Researcher: The target is a carrier domain-containing protein from Lachnospiraceae, and the binder is an antibody Fv.

Target sequence: MKIYDFLLEKFIEMGFQEQELLGKEEFYELNLSSLEKVDLILAIQEKYGVTLELAELESMNIDTLEKYISRRE

Starting design: VH: QVQLVQSGAEVKKPGASVKVSCKASGYTFTRRSMHWVRQAPGQGLEWMGRINPRDGGAKYAPRLQDRVTMTRDTSTSTVYMELSSLRSEDTAVYYCASKYRGRSYWGQGTTVTVSS VL: DVVMTQSPLSLPVTLGQPASISCKSSQSLVNSFGITFLNWFQQRPGQSPRRLIYQASDRSPGVPDRFSGSGSGTDFTLKISRVEAEDVGVYYCLQYLNQQPLFGQGTRLEIK

Computed backbone of the complex, before any changes:
């Protein structure tokens, strides 16, 4: 399935509205909990086989994360 | 309908402290960081720091970290910026700012004047 | 650490003509993943700043397409293809590498 739609689903599960992600803010602006970050990283690894560090995630937004995964799956 | 409303203007003497408040509405307070930026008369913008209202964690500009403290009260959706050991160079308009749905929202600004 | 330099500091422009503002950093603003940590802000007279461009080249929602950003590494440019009266104000670049934002000095755009 589309990587973007998978990522959007994960953020909606955290309680974000879709429109909140259209702003393309970096994830450190969204105040994810440590558990939410780890769950996202593990979900990406399970679905796509892509490894991602917490520090890397903080500096991404949903578009750059999608591109990151797309280039490495 | 995001709104950031700041406390009123302050006049201080050198060596005093000032505490500026910023009340947020129109979004989930804990889900967005709050930044503080100041602007001295006729000068550019200076980032002072940001606070994560979810856990109260803050990161400060290195030039100011000795003198600035940011706190929040989740029950009132309000952040505070306190600057101590005031100098005349701290005279500025102080803004809170947040990013939401692709836009930057800024408070109206709080003028702090430090004069002897 | 990072030093940000804008040029020009003052930019008088004729209505309808293009404008170009440069921002240079003392070190690369691109990380190992290709993410560029450079935003552009506009501050109209008497108003709070607003973000125009993020990640060097992406327009924020609601920003007219006459605004464009470009650049790589250490050298960045904001262009306005046709200056309108409402574009008067001060323009700032902002770097935010390592989550420590630093503004450039600002470029005052005026209609001559």
């Amino acid at each position: 399935m589309k990587i973007y739609d998978f990522l959007l689903e994960k953020f909606i599960e955290m309680g974000f509205q879709e429109q909140e992600l259209l702003g393309k803010e970096e994830f450190y602006e969204l105040n994810l909990s440590s558990l939410e970050k780890v769950d996202l990283i593990l979900a990406i690894q399970e679905k796509y086989g892509v490894t991602l560090e917490l520090a890397e995630l903080e500096s991404m937004n949903i578009d750059t994360l999608e591109k990151y995964i797309s280039r490495r799956e | 309908q995001v709104q950031l409303v700041q406390s009123g203007a302050e006049v201080k003497k050198p060596g005093a402290s000032v505490k500026v408040s910023c009340k947020a509405s129109g979004y989930t307070f804990t889900r967005r960081s709050m930044h503080w930026v100041r602007q001295a008369p006729g000068q550019g913008l200076e980032w002072m720091g940001r606070i994560n209202p979810r856990d109260g964690g803050a990161k400060y500009a290195p030039r100011l970290q000795d003198r600035v403290t940011m706190t929040r009260d989740t029950s009132t959706s309000t952040v505070y910026m306190e600057l101590s050991s005031l100098r005349s160079e701290d005279t500025a308009v102080y803004y809170c700012a947040s990013k939401y749905r692709g836009r930057s929202y800024w408070g109206q600004g709080t003028t702090v004047t430090v004069s002897s | 650490d990072v030093v940000m330099t804008q040029s020009p500091l003052s930019l008088p422009v004729t209505l309808g003509q293009p404008a170009s503002i440069s921002c240079k950093s003392s070190q690369s603003l691109v990380n190992s993943f290709g993410i560029t940590f450079l935003n552009w802000f506009q501050q109209r007279p008497g108003q709070s700043p607003r973000r125009l461009i993020y990640q060097a080249s992406d327009r924020s929602p609601g920003v007219p397409d006459r605004f464009s950003g470009s650049g790589s590494g250490t050298d960045f440019t904001l262009k306005i293809s046709r200056v309108e009266a409402e574009d008067v104000g001060v323009y700032y670049c902002l770097q935010y590498l390592n989550q420590q934002p630093l503004f450039g000095q600002g470029t005052r755009l005026e209609i001559k």

How does it sit?

Modeller: The structures and binding effects here are computational predictions, not measurements. Numbering runs sequentially along each chain.

VH faces an acidic surface. In CDR-H1, R31 and R32 form salt bridges with target E36 and E25, while T30, S33 and H35 hydrogen-bond around target E29 and N31. CDR-H2 also meets target N31, and CDR-H3 reaches target Q17, Q19, E20, E25 and E29. In VL, CDR-L1 rests against target E56, M60, T64 and Y68, and CDR-L3 touches target E26 and Y28.

Researcher: How do VH T30Q and S33N alter recognition of the target?

Modeller: Predicted recognition improves, and this becomes the current lead. Q30 keeps the backbone hydrogen bond to target N31. N33 still bonds to target E29 and N31 and adds the Y28 backbone. Its longer amide, both donor and acceptor, may explain the gain, though neither substitution is tested alone.

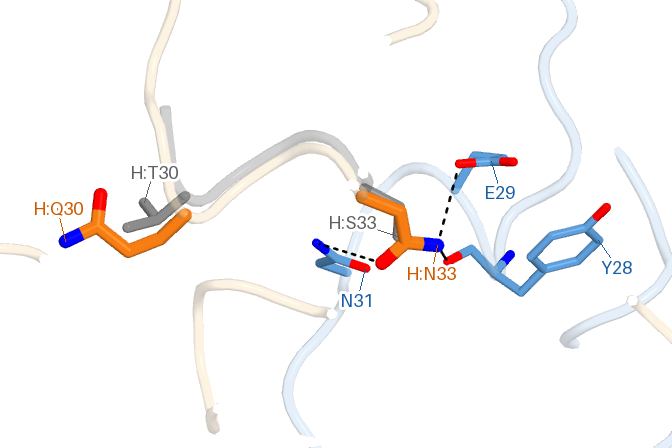
VH S33N and T30Q beside target Y28, E29 and N31, with old side chains gray, new ones orange and target residues blue. The close-ups each come from a single predicted structure, whose polar contacts are dashed; only those that persist from model to model count as bonds in the text.

Researcher: Do VH H35M and R101K hurt or help?

Modeller: Neither; predicted binding is about level, so the current lead stays. M35 loses histidine's hydrogen bond to target E29. K101, in CDR-H3, still touches target Q17, Q19 and E20, but drops the bonds to Q19 and E25. New VL packing on target G23 and N61 may compensate.

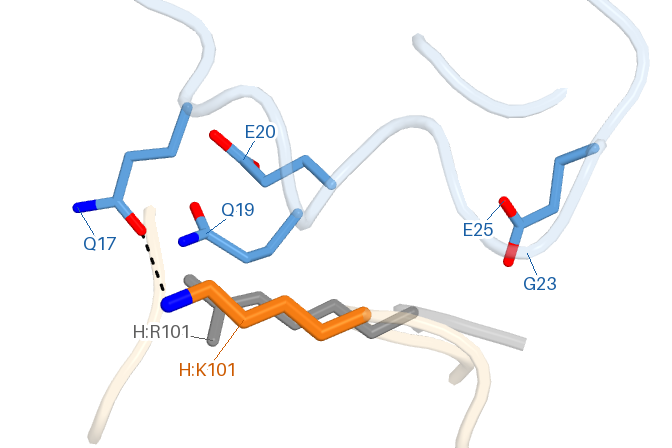
VH R101K near target Q17, Q19, E20 and E25.

Researcher: Give me a call on VH N52Y with R101Y: keep, cut or indifferent?

Modeller: Cut; predicted binding is far worse, with no reliable placement on the target. N52, in CDR-H2, normally bonds to target N31, and R101 to target Q17, Q19 and E25. Bulky rings may fit these polar sites poorly, but either could be responsible.

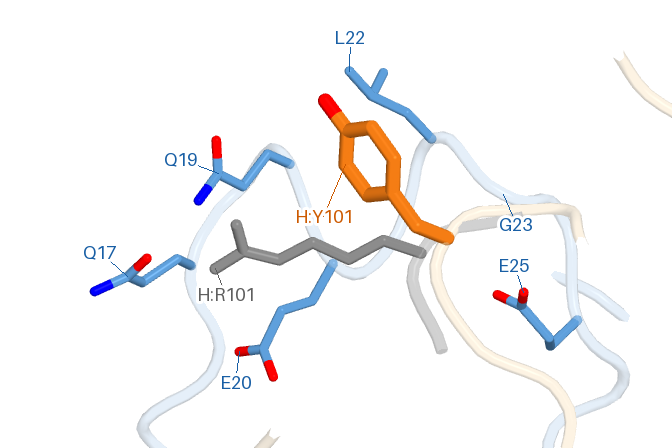
VH R101Y with target Q17, Q19, E20 and E25.

Researcher: Relative to the current lead, is VH R31Y with H35R modelled as tighter or looser?

Modeller: Much looser in the prediction. Y31 still lies against target F16 but loses the E36 salt bridge and the bonds to the M14 and N31 backbones. R35 gains a salt bridge to target E29 while VH K99 loses its own, so the added charge may merely displace an existing partner.

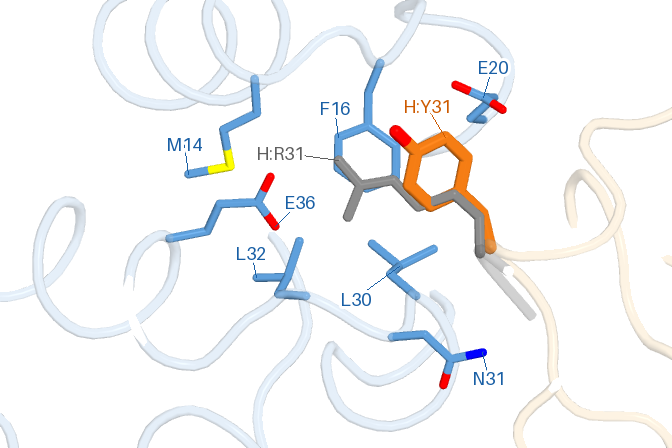
VH R31Y among target M14, F16, N31 and E36.

Researcher: Do VH N52S and VL F33L reduce predicted affinity?

Modeller: Yes, they reduce it, despite new VL hydrogen bonds to target E26 and E58. S52 bonds to target N31 but no longer packs against it. L33, in CDR-L1, meets the same target E56, M60 and Y68 as phenylalanine. Both smaller side chains may cover the surface less fully.

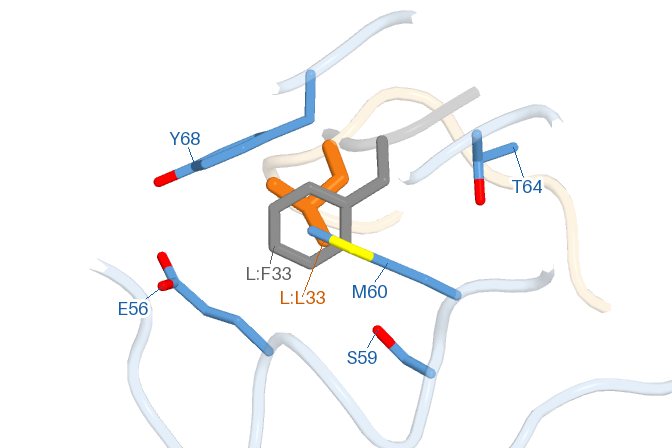
VL F33L against target E56, M60 and Y68.

Researcher: Is VH Q30S with R31S an improvement or a regression?

Modeller: A large predicted regression, without a dependable pose. Position 30 binds target N31 through its backbone, which serine could also offer. I suspect position 31 more, since serine has neither the reach nor the charge to pair with target E36.

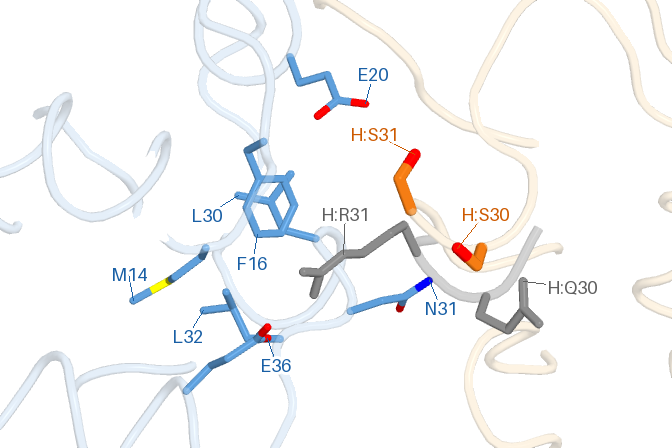
VH R31S and Q30S near target M14, F16, N31 and E36.

Researcher: How do VH G102A and VL I35F change recognition?

Modeller: Predicted recognition worsens sharply. A102, in CDR-H3, keeps its backbone bond to target E25 and adds packing on G23, but VH R32 loses its E25 salt bridge. F35, in CDR-L1, stays on target E26 and exchanges M60 and T64 for N61. Added bulk at either site may shift the fit.

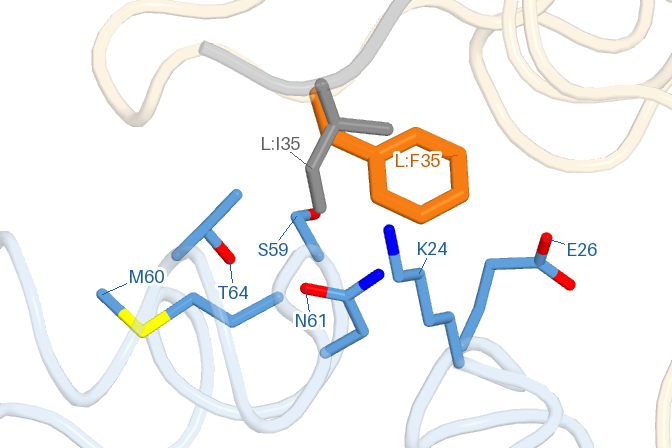
VL I35F beside target E26, M60, N61 and T64.

Researcher: Does VH R31S with R54K hurt or help?

Modeller: It hurts predicted binding badly, and the pose becomes uncertain. In the current lead, both arginines pair with target E36 and bond to the N31 backbone. Changing both probably dismantles that anchor, although this cannot show whether lysine alone would serve at 54, in CDR-H2.

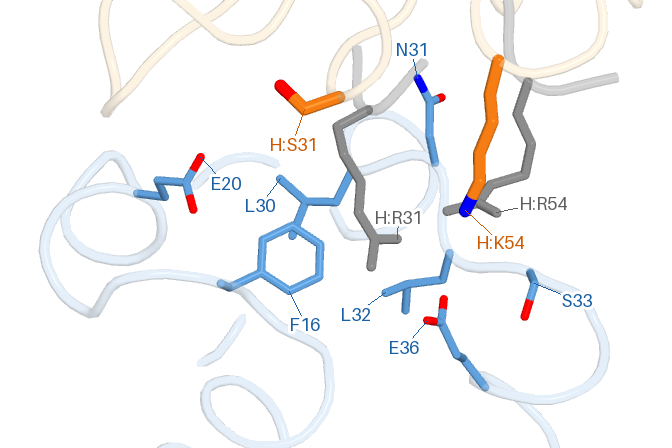
VH R31S and R54K around target N31, S33 and E36.

Researcher: What is your call on VH R31K with VL Y96N?

Modeller: Cut; computed binding falls steeply. K31 retains target F16 and the M14 backbone, but misses E36 and N31. N96, in CDR-L3, only grazes target E26, which tyrosine bonds to and packs against. Positive charge alone seems insufficient to reproduce arginine's contacts, though either substitution may contribute to the drop.

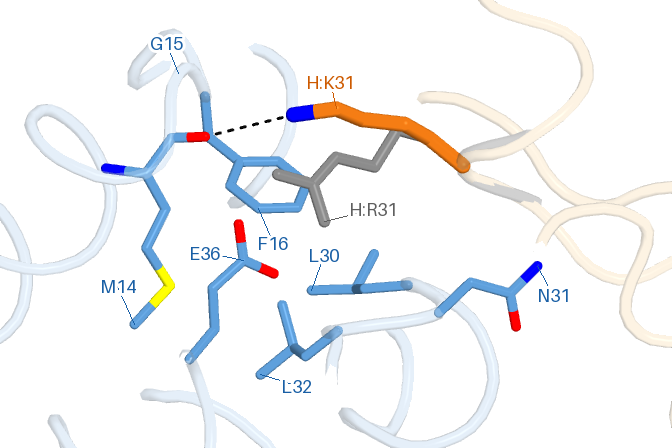
VH R31K near target M14, F16, N31 and E36.

Researcher: Is VH R31G alone predicted to be tighter or looser than the current lead?

Modeller: Far looser, which isolates the position. Glycine gives up target M14, F16 and E36 and only brushes E29, L30 and N31. VH R32 and R101 also lose target E20. Arginine's long stem and branched, charged tip apparently organise this whole patch, consistent with every replacement tried here.

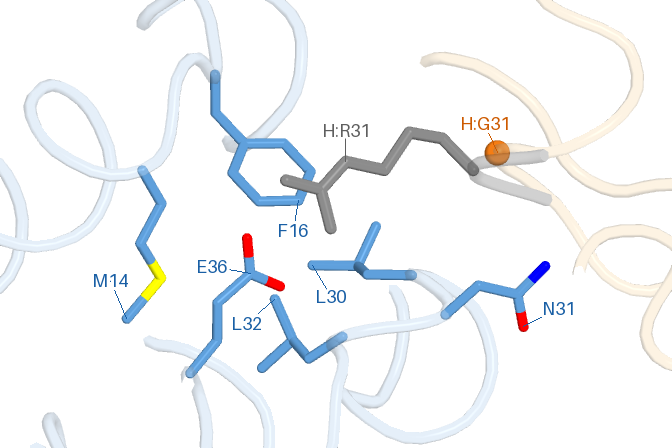
VH R31G with target M14, F16, N31 and E36.

Researcher: Does VL Q99M reduce predicted affinity?

Modeller: No, it stays about the same, and the current lead keeps glutamine. Both side chains lie against target Y28 from CDR-L3, suggesting that this contact does not need the amide.

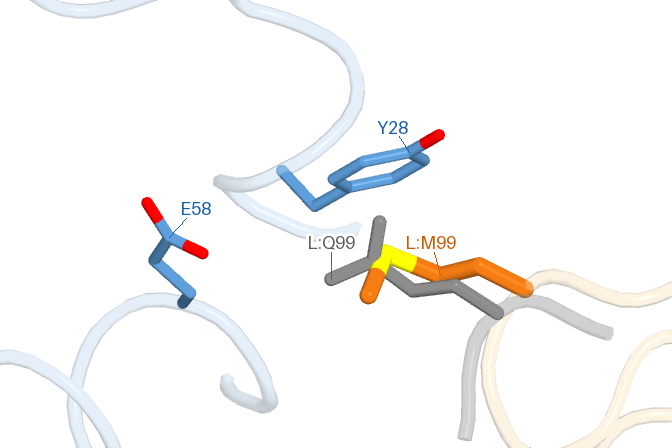
VL Q99M beside target Y28 and E58.

Researcher: Is VH Q30T with N33A an improvement or a regression?

Modeller: A severe regression in the prediction. T30 restores the starting residue and keeps its backbone bond to target N31. A33 bonds to target E29 and N31 through its backbone only, and loses the bond to Y28. The missing polar side chain is the likelier cause, even with VH R50 now touching target Y28.

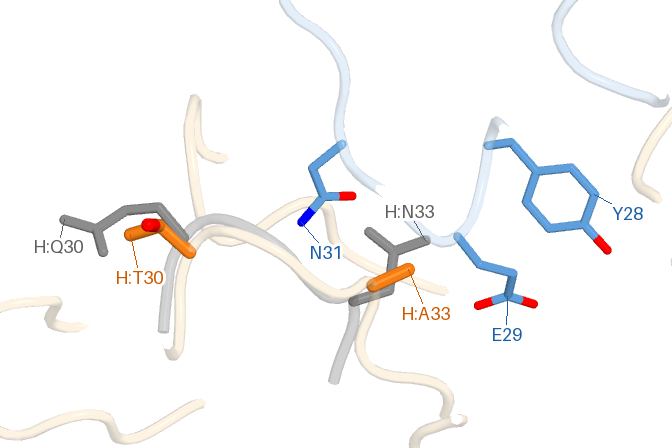
VH N33A and Q30T at target Y28, E29 and N31.

Researcher: What do VH R32K and K99M do to recognition?

Modeller: Predicted recognition is much worse. K32 loses the salt bridges to target E20 and E25 and the packing on L30, making only a backbone bond to N31. M99, in CDR-H3, trades the target E29 salt bridge for packing on E25. Leaving these glutamates without their charged partners is plausibly costly.

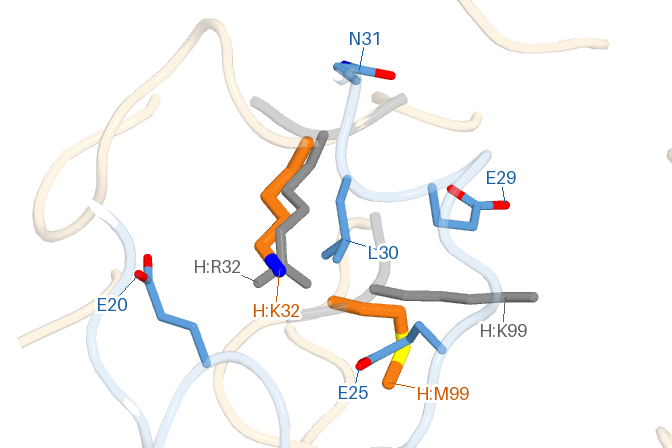
VH R32K and K99M among target E20, E25, E29 and L30.

Researcher: Do VH R32N and VL I35V hurt or help?

Modeller: They hurt predicted binding. Short, neutral N32 gives up target E20, E25 and L30, and the smaller V35 keeps target E26 and T64 but loses M60. VL R51 picks up a salt bridge to target E25, perhaps softening the loss.

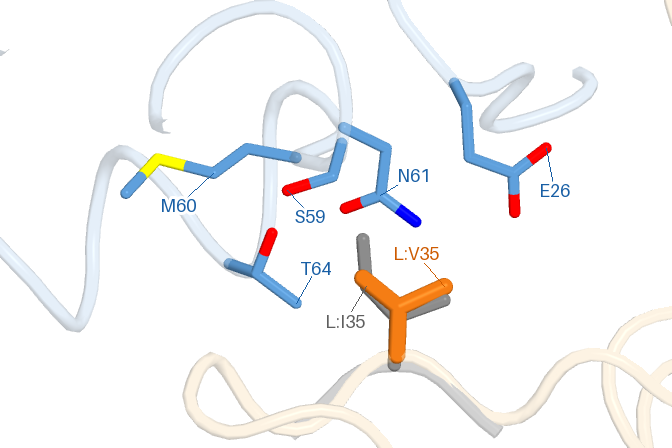
VL I35V near target E26, M60 and T64.

Researcher: Keep, cut or indifferent on VL I35H?

Modeller: Keep; predicted binding improves, making this the current lead. Isoleucine only packs against target E26, M60 and T64. Histidine leaves M60 but hydrogen-bonds to E26, T64 and the S59 backbone. This substitution stands alone, and the site seems to reward polar groups that isoleucine, valine and phenylalanine lack.

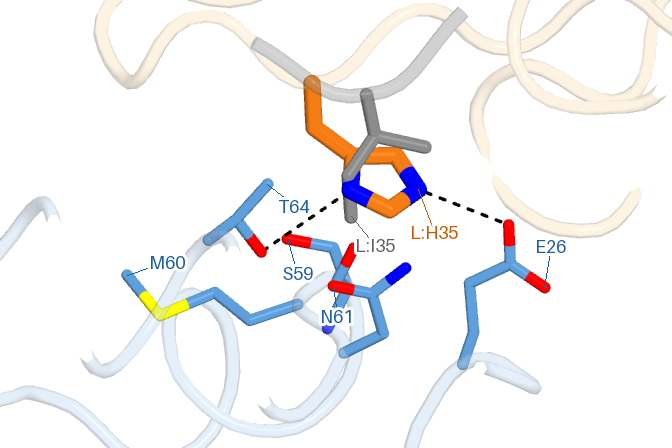
VL I35H with target E26, S59, M60 and T64.

Researcher: Against the current lead, is VL Y54R with Y96H modelled as tighter or looser?

Modeller: Tighter in the prediction, so both carry forward. At framework position 54, arginine replaces packing on target K24 with a hydrogen bond to the G23 backbone. H96 still packs on target E26 but moves its hydrogen bond from E26 to Y28. VH R32 loses its salt bridge to target E25, while VH K99 gains packing there. The new hydrogen bonds may outweigh that loss, but the credit cannot be divided.

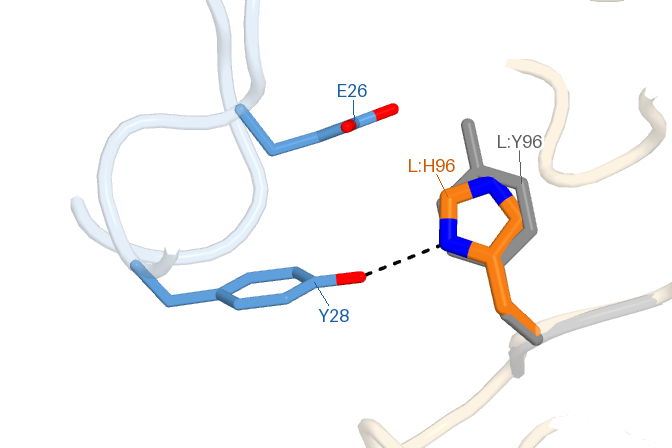
VL Y96H beside target E26 and Y28.

Researcher: Which design is best overall, and what does this target want?

Modeller: The best carries VH T30Q and S33N with VL I35H, Y54R and Y96H. Its predicted binding is far better than the start's, and its interface is modelled with confidence.

Final design: VH: QVQLVQSGAEVKKPGASVKVSCKASGYTFQRRNMHWVRQAPGQGLEWMGRINPRDGGAKYAPRLQDRVTMTRDTSTSTVYMELSSLRSEDTAVYYCASKYRGRSYWGQGTTVTVSS VL: DVVMTQSPLSLPVTLGQPASISCKSSQSLVNSFGHTFLNWFQQRPGQSPRRLIRQASDRSPGVPDRFSGSGSGTDFTLKISRVEAEDVGVYYCLQHLNQQPLFGQGTRLEIK

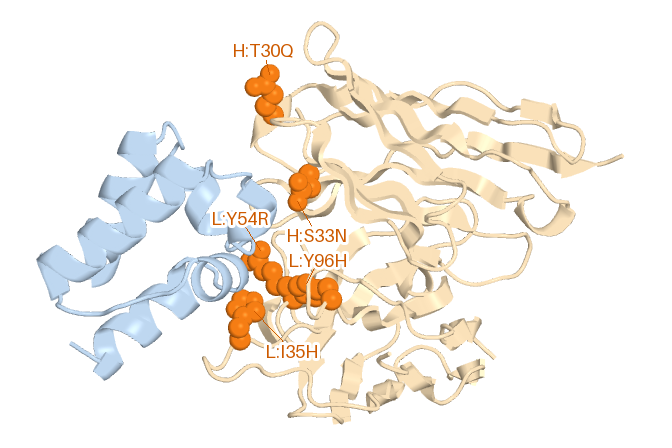
The final complex, with the target pale blue, the binder pale orange and side chains that differ from the start as orange spheres.

Modeller: The predictions favor long, positive side chains facing the target's glutamates. The clearest case is VH R31, which joins target M14, F16, N31 and E36. With evidence only from paired substitutions, they also favor retaining VH R32 at target E20, VH R54 at target E36 and VH K99 at target E29.

Around those charges, they favor compact hydrogen-bonding residues: asparagines at VH 33 and 52 near target N31, and histidine at VL 35 between target E26 and T64. VL R54 and H96 are favored as a pair, while VL 99 accepts glutamine or methionine against target Y28.

Above all, the predictions argue against replacing VH R31. More tentatively, they discourage swapping VH R32 even for lysine, trimming VH N33 to alanine or VL F33 to leucine, and adding bulk at VH 52 or 102.